# Mutations in a minibinder against a Pyrodictiaceae THUMP domain-containing protein

The target is a THUMP domain-containing protein from Pyrodictiaceae.

Target sequence: MRRAKLLVTASPKQLERAIEEIGSMLYPYDPQVNIEVCENVPRFIVVTSASLRDFYRELAYAPPAYVKRVIPIVCVAKLESVTMCINSLLEKVGDVYGHDNIRVYVSIDDKVLLQLRDSVKALVCKFRCSGRCFRVSLEVSRCGDKIVVGFYPYGFDRVSWFRSGRADVRTMIKFLNSLGVN

Starting binder sequence: MKIKEAYKEHWEAKRKLKKEFRKIRKELKKLGELDEELEKKLQPVFNEAFKKLMEKLFEKLEKAKKEEEK

In silico complex, binder last:
């Protein structure tokens, strides 16, 4: 299904090359891949029918050189509905991994979206891991008029972790499957 | 050359390079030579090769964009 699937960050000087590099990675799967550049920031949304699993396999095997961060977009929502999407995702992850085994780190990267902070923190508080935890990041960002939610294993947004082999793609794919996203 | 042709050529070259690196890893595994230390040394070499391939794609895309302007 065609939808916004990735939010990509590059350095300002490398943005155009990052766009071309990501496009080249997805072209074999979707020649109609579309890029939406976020206003005034070196970020873009990738709209594609290509699966997240195919993308992350490609990323792990041949990591891009001009990209800093890539996050999987697990929902696109309006301000009034974004907490419902987040709650649904947290329930799925809790069901698969167990609330006692997960620690969720929350990042909200926009002044308007900070109004969501208390609501999101309330949803996350049911995850009570101590000791050995599966750490995950929940990121709420804005790109133009879109609110996008990223949800990924801690550190798996960093392309450098894929270049070094620190990010195990099997962990990423298992996590995406637990959410039912593709 | 056109932009679509540049992407197709890039993808074919990348696919061939991936096959060669997979063969190298497979052979080292058969010999019992592929461990975490060697993999750590090989990965930067493979990454640099893929980066060089991207640099060639950028050149092809720049050339194709100029031809479309004319």
């Amino acid at each position: 299904m065609r939808r916004a699937k990735l939010l990509v960050t590059a350095s300002p000087k490398q943005l155009e090359r990052a766009i071309e590099e990501i496009g080249s990675m997805l072209y074999p799967y979707d020649p109609q891949v579309n890029i939406e550049v976020c206003e005034n920031v070196p970020r873009f949304i990738v709209v594609t029918s290509a699966s997240l699993r195919d993308f992350y396999r490609e990323l792990a095997y041949a990591p891009p050189a001009y990209v800093k961060r890539v996050i999987p977009i697990v929902c696109v929502a309006k301000l009034e509905s974004v907490t419902m999407c987040i709650n649904s995702l947290l329930e799925k992850v809790g069901d698969v991994y167990g609330h006692d085994n997960i620690r969720v780190y929350v990042s909200i990267d926009d002044k308007v979206l900070l109004q969501l902070r208390d609501s999101v923190k309330a949803l996350v508080c049911k995850f009570r891991c101590s000791g050995r935890c599966f750490r995950v990041s929940l990121e709420v960002s804005r790109c133009g008029d879109k609110i996008v939610v990223g949800f990924y294993p801690y550190g798996f947004d960093r392309v450098s972790w894929f270049r070094s082999g620190r990010a195990d793609v099997r962990t990423m794919i298992k996590f995406l499957n637990s959410l039912g996203v593709n | 050359m056109k932009i679509k042709e540049a992407y197709k050529e890039h993808w074919e070259a990348k696919r061939k390079l991936k096959k060669e690196f997979r063969k190298i890893r497979k052979e080292l595994k058969k010999l019992g030579e592929l461990d975490e230390e060697l993999e750590k040394k090989l990965q930067p070499v493979f990454n640099e090769a893929f980066k060089k391939l991207m640099e060639k794609l950028f050149e092809k895309l720049e050339k194709a964009k100029k031809e479309e302007e004319k």

All structures and outcomes described here are computed predictions, and none is an experimental measurement.

## 1. Phe21Val

Phe21Val ranks far worse than the starting design. In the binder's first helix, Phe21 only grazes target Tyr61, yet with valine the model cannot place the binder reliably. So small a contact does not explain the loss; the ring may instead support the binder's own fold.

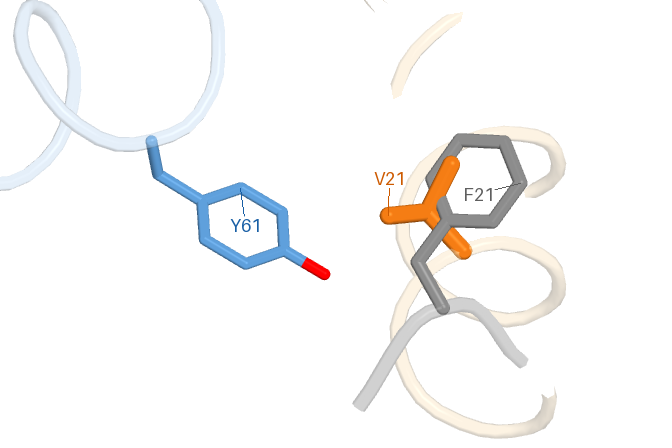
Phe21Val near target Tyr61, with the old side chain in gray, the new one in orange and target residues in blue. These views use one predicted model apiece and draw its polar contacts as dashes; a bond that most other predictions lack is treated as absent in the text.

## 2. Trp11Tyr + Met54Asn + Phe58Asp

This mutant is computed to be strongly unfavorable, and its binding mode is uncertain. In the starting design, Trp11 rests on target Pro28, while on the second helix Met54 lies against target Glu21 and Phe58 against target Arg17, Glu20 and Tyr66. Smaller, more polar side chains probably strip away useful packing, though the three effects cannot be separated.

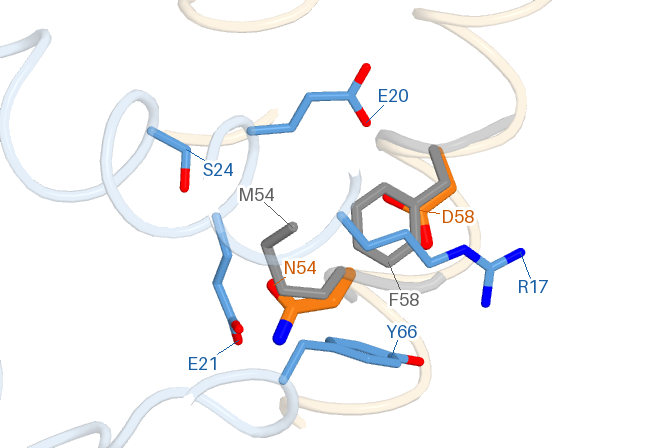
Phe58Asp and Met54Asn laid onto the earlier design's pose, with target Arg17, Glu20, Glu21, Ser24 and Tyr66.

## 3. Phe21Tyr

With Phe21Tyr, computed binding goes down sharply. The light contact with target Tyr61 again gives way to an uncertain placement. Tyrosine adds only a hydroxyl group, so an aromatic ring alone is not enough here. The starting design remains the best design so far.

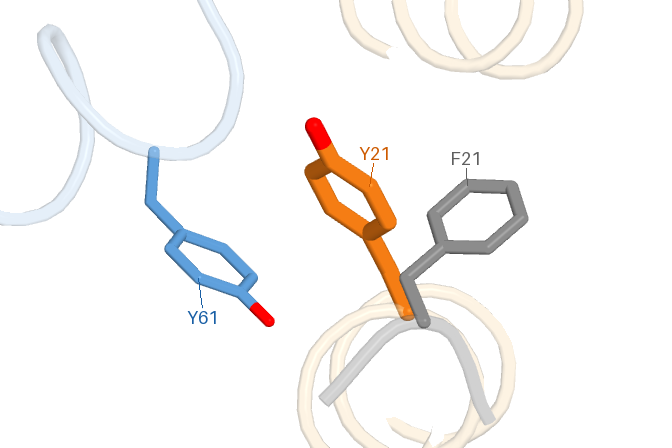
Phe21Tyr beside target Tyr61.

## 4. Met54Leu

Met54Leu ranks far better and becomes the best design so far. Leucine keeps methionine's contact with target Glu21 and also reaches target Tyr66. Its branched, less flexible hydrophobic side chain plausibly fits more snugly between them. Elsewhere, binder Tyr7 and Lys8 gain packing on target Gly23 and Tyr27, respectively, while binder Asn47 loses its hydrogen bond to the backbone of target Arg163.

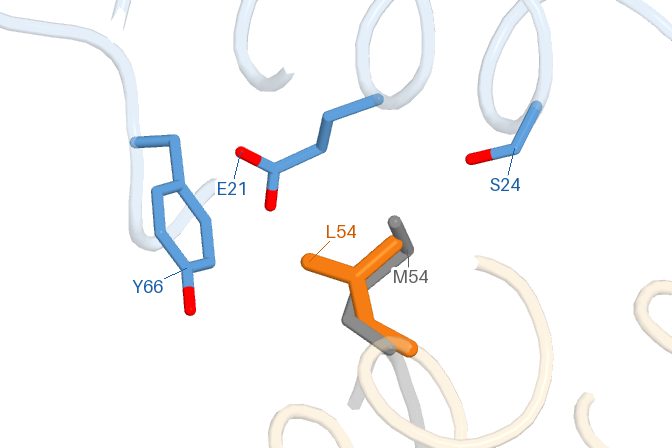
Met54Leu with target Glu21, Ser24 and Tyr66.

## 5. Lys8Ile

The modelled interaction gets much weaker with Lys8Ile. On the first helix, lysine lies against target Tyr27, which isoleucine hardly reaches. Binder Lys4 picks up contact with that ring, and binder Tyr7 leaves target Gly23. These modest shifts do not account for the size of the drop.

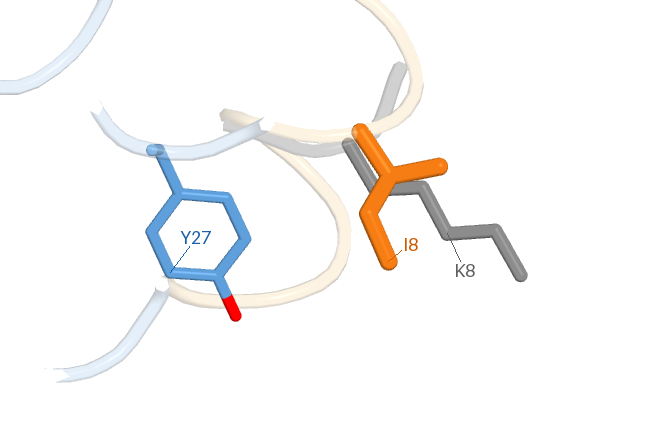
Lys8Ile next to target Tyr27.

## 6. Glu62Asp

Glu62Asp is computed to be favorable and is carried forward alongside Leu54. Both acids form a salt bridge from the second helix to target Arg17. The shorter aspartate may hold that pair with less flexibility, but it also sits near the like charge of target Glu20, so the contacts do not clearly explain the gain.

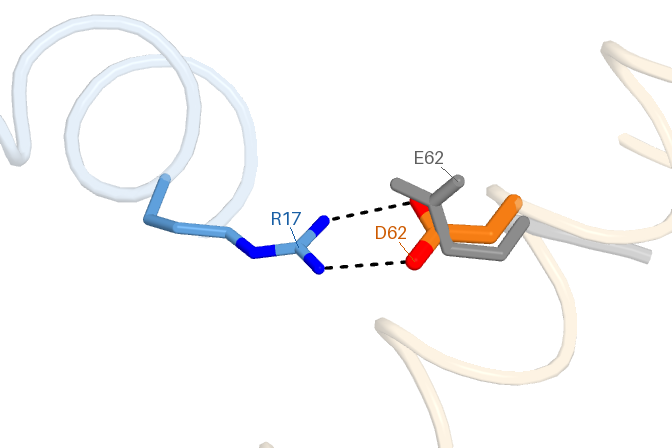
Glu62Asp with target Arg17.

## 7. Gln43Arg + Phe46Arg + Leu57Phe

Computed binding goes up, and all three mutations enter the best design so far. The original second-helix residues make little contact: Gln43 brushes target Tyr61, Leu57 brushes target Ser24, and Phe46 has no consistent partner.

Arg43 now lies along target Arg163, Ser164 and Gly165 and hydrogen-bonds to the Ser164 backbone. Arg46 packs against target Tyr61 and bonds to its backbone, while Phe57 settles on target Ser24. Binder Asn47 regains its bond to target Arg163, although binder Lys8 and Phe58 lose packing on target Tyr27 and Glu20, respectively. Arginine's reach and hydrogen-bond donors suit exposed backbone carbonyls, but no single mutation can be credited.

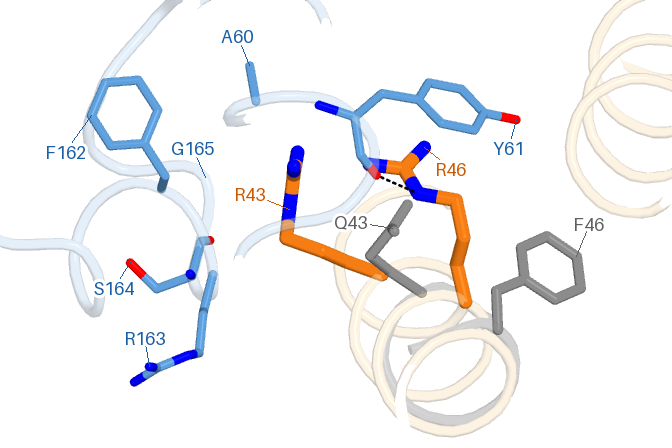
Gln43Arg and Phe46Arg with target Ala60, Tyr61, Phe162, Arg163, Ser164 and Gly165.

## 8. Lys14Arg

Lys14Arg ranks about the same as the best design so far and is not kept. Either side chain forms a salt bridge from the first helix to target Glu58, which suggests that the two positive groups are interchangeable here.

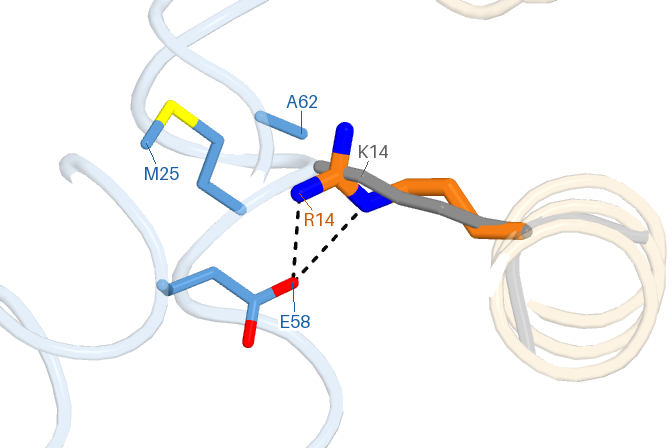
Lys14Arg with target Met25, Glu58 and Ala62.

## 9. Lys18Tyr

Lys18Tyr leaves computed binding essentially unchanged, so lysine stays. Tyrosine preserves packing on target Tyr61 but gives up a backbone hydrogen bond to it and the salt bridge to target Glu58. Binder Arg15 takes up contacts with both residues, which may compensate. Binder Arg46 also gains a bond to the backbone of target Ala60, while binder Phe50 loses contact with target Tyr61.

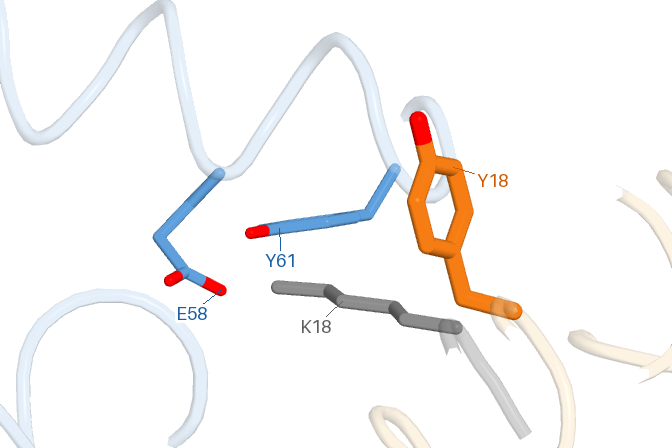
Lys18Tyr with target Glu58 and Tyr61.

## 10. Arg46Phe + Asn47Leu + Leu61Lys

This mutant ranks far worse. Phe46 only skims target Tyr61, and Leu47 packs against target Pro63 and Arg163; neither can make its predecessor's hydrogen bond to the target backbone. At binder position 61, packing on target Glu20 becomes a salt bridge.

Binder Arg43 also loses its bond to target Ser164, and binder Lys14 its salt bridge to target Glu58. These polar losses plausibly outweigh the gains, which include new packing by binder Lys4 and Tyr7, but the mutations are not isolated.

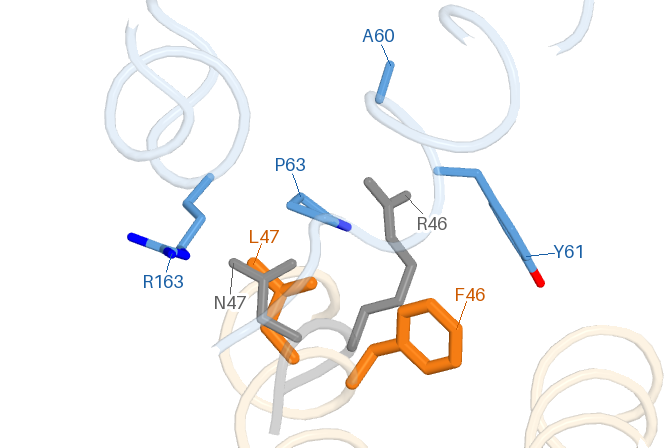
Asn47Leu and Arg46Phe with target Ala60, Tyr61, Pro63 and Arg163.

## 11. Asn47Gln

Asn47Gln is computed to be roughly neutral and is not adopted. The longer amide keeps the hydrogen bond to the backbone of target Arg163 and adds packing on that residue and target Pro63. Losses elsewhere may offset this, including binder Lys14's salt bridge to target Glu58 and binder Lys18's backbone hydrogen bond to target Tyr61.

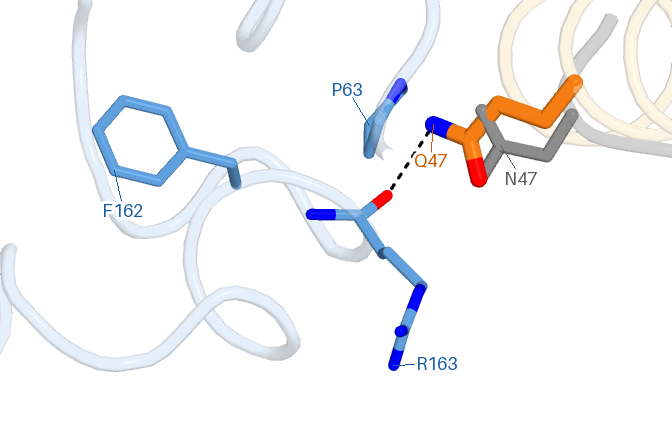
Asn47Gln with target Pro63, Phe162 and Arg163.

## 12. Leu54Pro

Leu54Pro makes the modelled interaction far weaker. Proline scarcely reaches target Glu21 and Tyr66, both of which leucine packs against. It also lacks a backbone amide hydrogen and probably distorts the second helix. Binder Lys51 loses contact with target Ala65, and binder Lys14 with target Glu58.

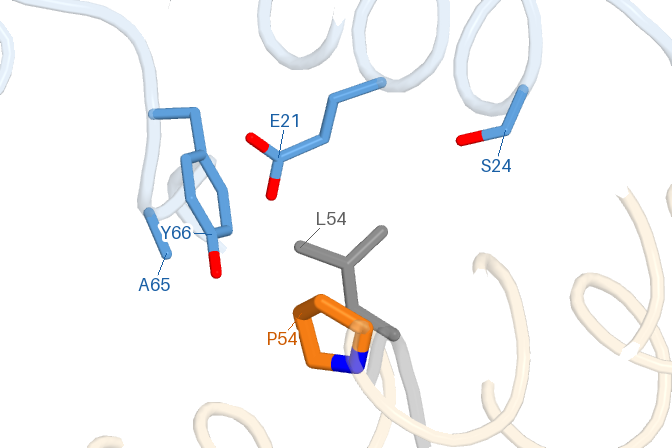
Leu54Pro with target Glu21, Ser24, Ala65 and Tyr66.

## 13. Lys8Tyr + Leu54Val + Lys65Gln

Together, these mutations rank worse than the best design so far. Tyr8 loses even lysine's faint contact with target Tyr27. Val54 still meets target Glu21 and Tyr66, though with a smaller side chain. Near the binder's C-terminus, neutral Gln65 cannot form lysine's salt bridges to target Glu16 and Glu20. The lost charge pairing is a plausible cause, but any of the three could contribute.

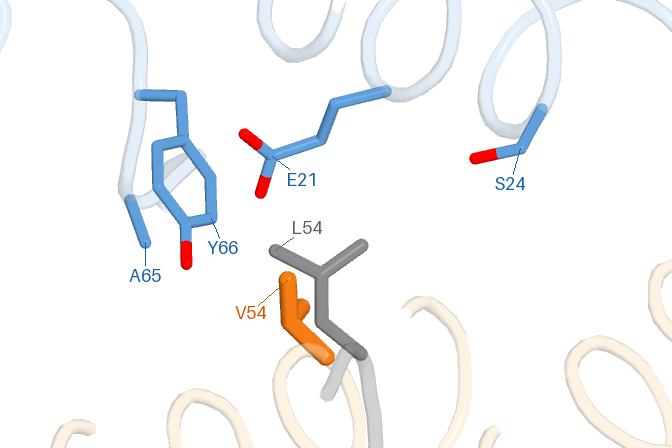
Leu54Val with target Glu21, Ser24, Ala65 and Tyr66.

## 14. Lys8Asp

With Lys8Asp, the modelled interaction is about as strong as before, and the mutation is not retained. Aspartate packs against target Tyr27 and hydrogen-bonds to it, where lysine makes only glancing contact. The extra bond brings no evident benefit, perhaps because water competes for these polar groups.

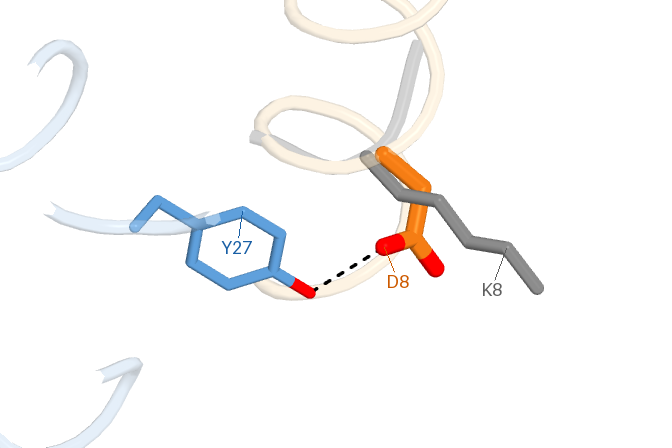
Lys8Asp beside target Tyr27.

## 15. Lys18His + Phe21Gln + Leu54Phe

Computed binding goes down for this mutant. His18 still packs on target Tyr61 but loses the backbone hydrogen bond to it and the salt bridge to target Glu58. Gln21 drops phenylalanine's light contact with Tyr61. The larger Phe54 adds target Arg17 and Glu20 to leucine's partners, while binder Phe58 leaves target Tyr66 and binder Asp62 loses its salt bridge to target Arg17. The ring may crowd its neighbors, although the other mutations could also be responsible.

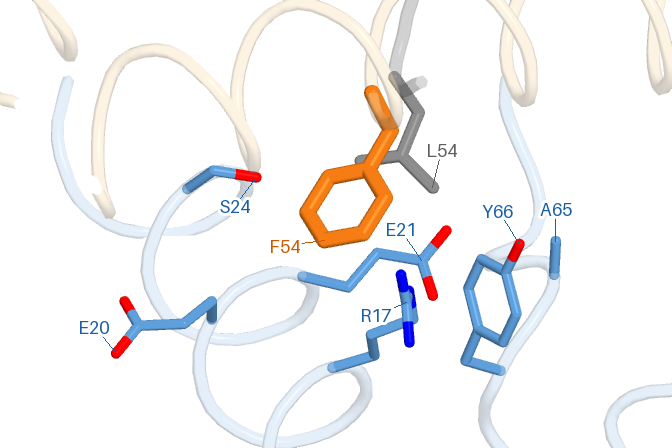
Leu54Phe with target Arg17, Glu20, Glu21, Ser24, Ala65 and Tyr66.

## The best design and what the target favors

The best design overall is mutant 7, carrying Gln43Arg + Phe46Arg + Met54Leu + Leu57Phe + Glu62Asp. It ranks far better than the start, and its interface is predicted with confidence.

Final binder sequence: MKIKEAYKEHWEAKRKLKKEFRKIRKELKKLGELDEELEKKLRPVRNEAFKKLLEKFFEKLDKAKKEEEK

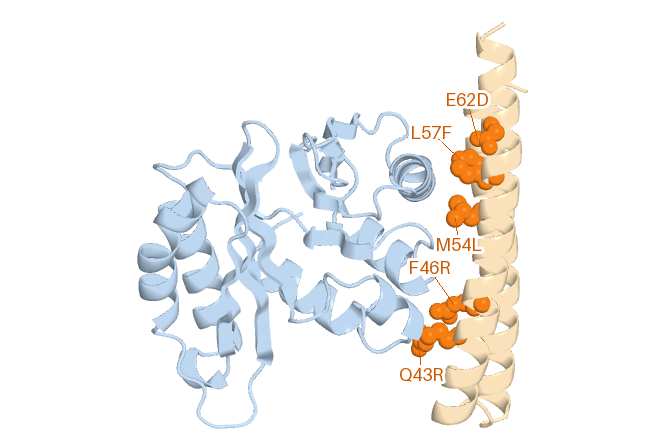
The final complex, with the target in pale blue, the binder in pale orange and side chains that differ from the start as orange spheres.

The predictions favor a hydrophobic face on the binder's second helix. Its clearest preference is leucine at position 54, against target Glu21 and Tyr66, flanked by Phe50, Phe57, Phe58 and Leu61. On the first helix, Tyr7 and Trp11 cover target Gly23, Ser24, Tyr27 and Pro28, though neither is tested alone.

Around this packing, the predictions favor hydrogen-bond donors facing the backbone of target Tyr61, Arg163 and Ser164: arginines at binder positions 43 and 46, supported only as a group with Phe57, and either amide at 47. The favored design also pairs opposite charges, with binder Asp62 at target Arg17, Lys65 at target Glu16 and Glu20, and lysine or arginine at 14 facing target Glu58. Binder position 18 accepts lysine or tyrosine against target Tyr61.

The predictions argue against proline at binder position 54, isoleucine at 8, and valine or tyrosine in place of Phe21. Combinations that make the hydrophobic face polar or remove the hydrogen bonds to the target backbone are also disfavored.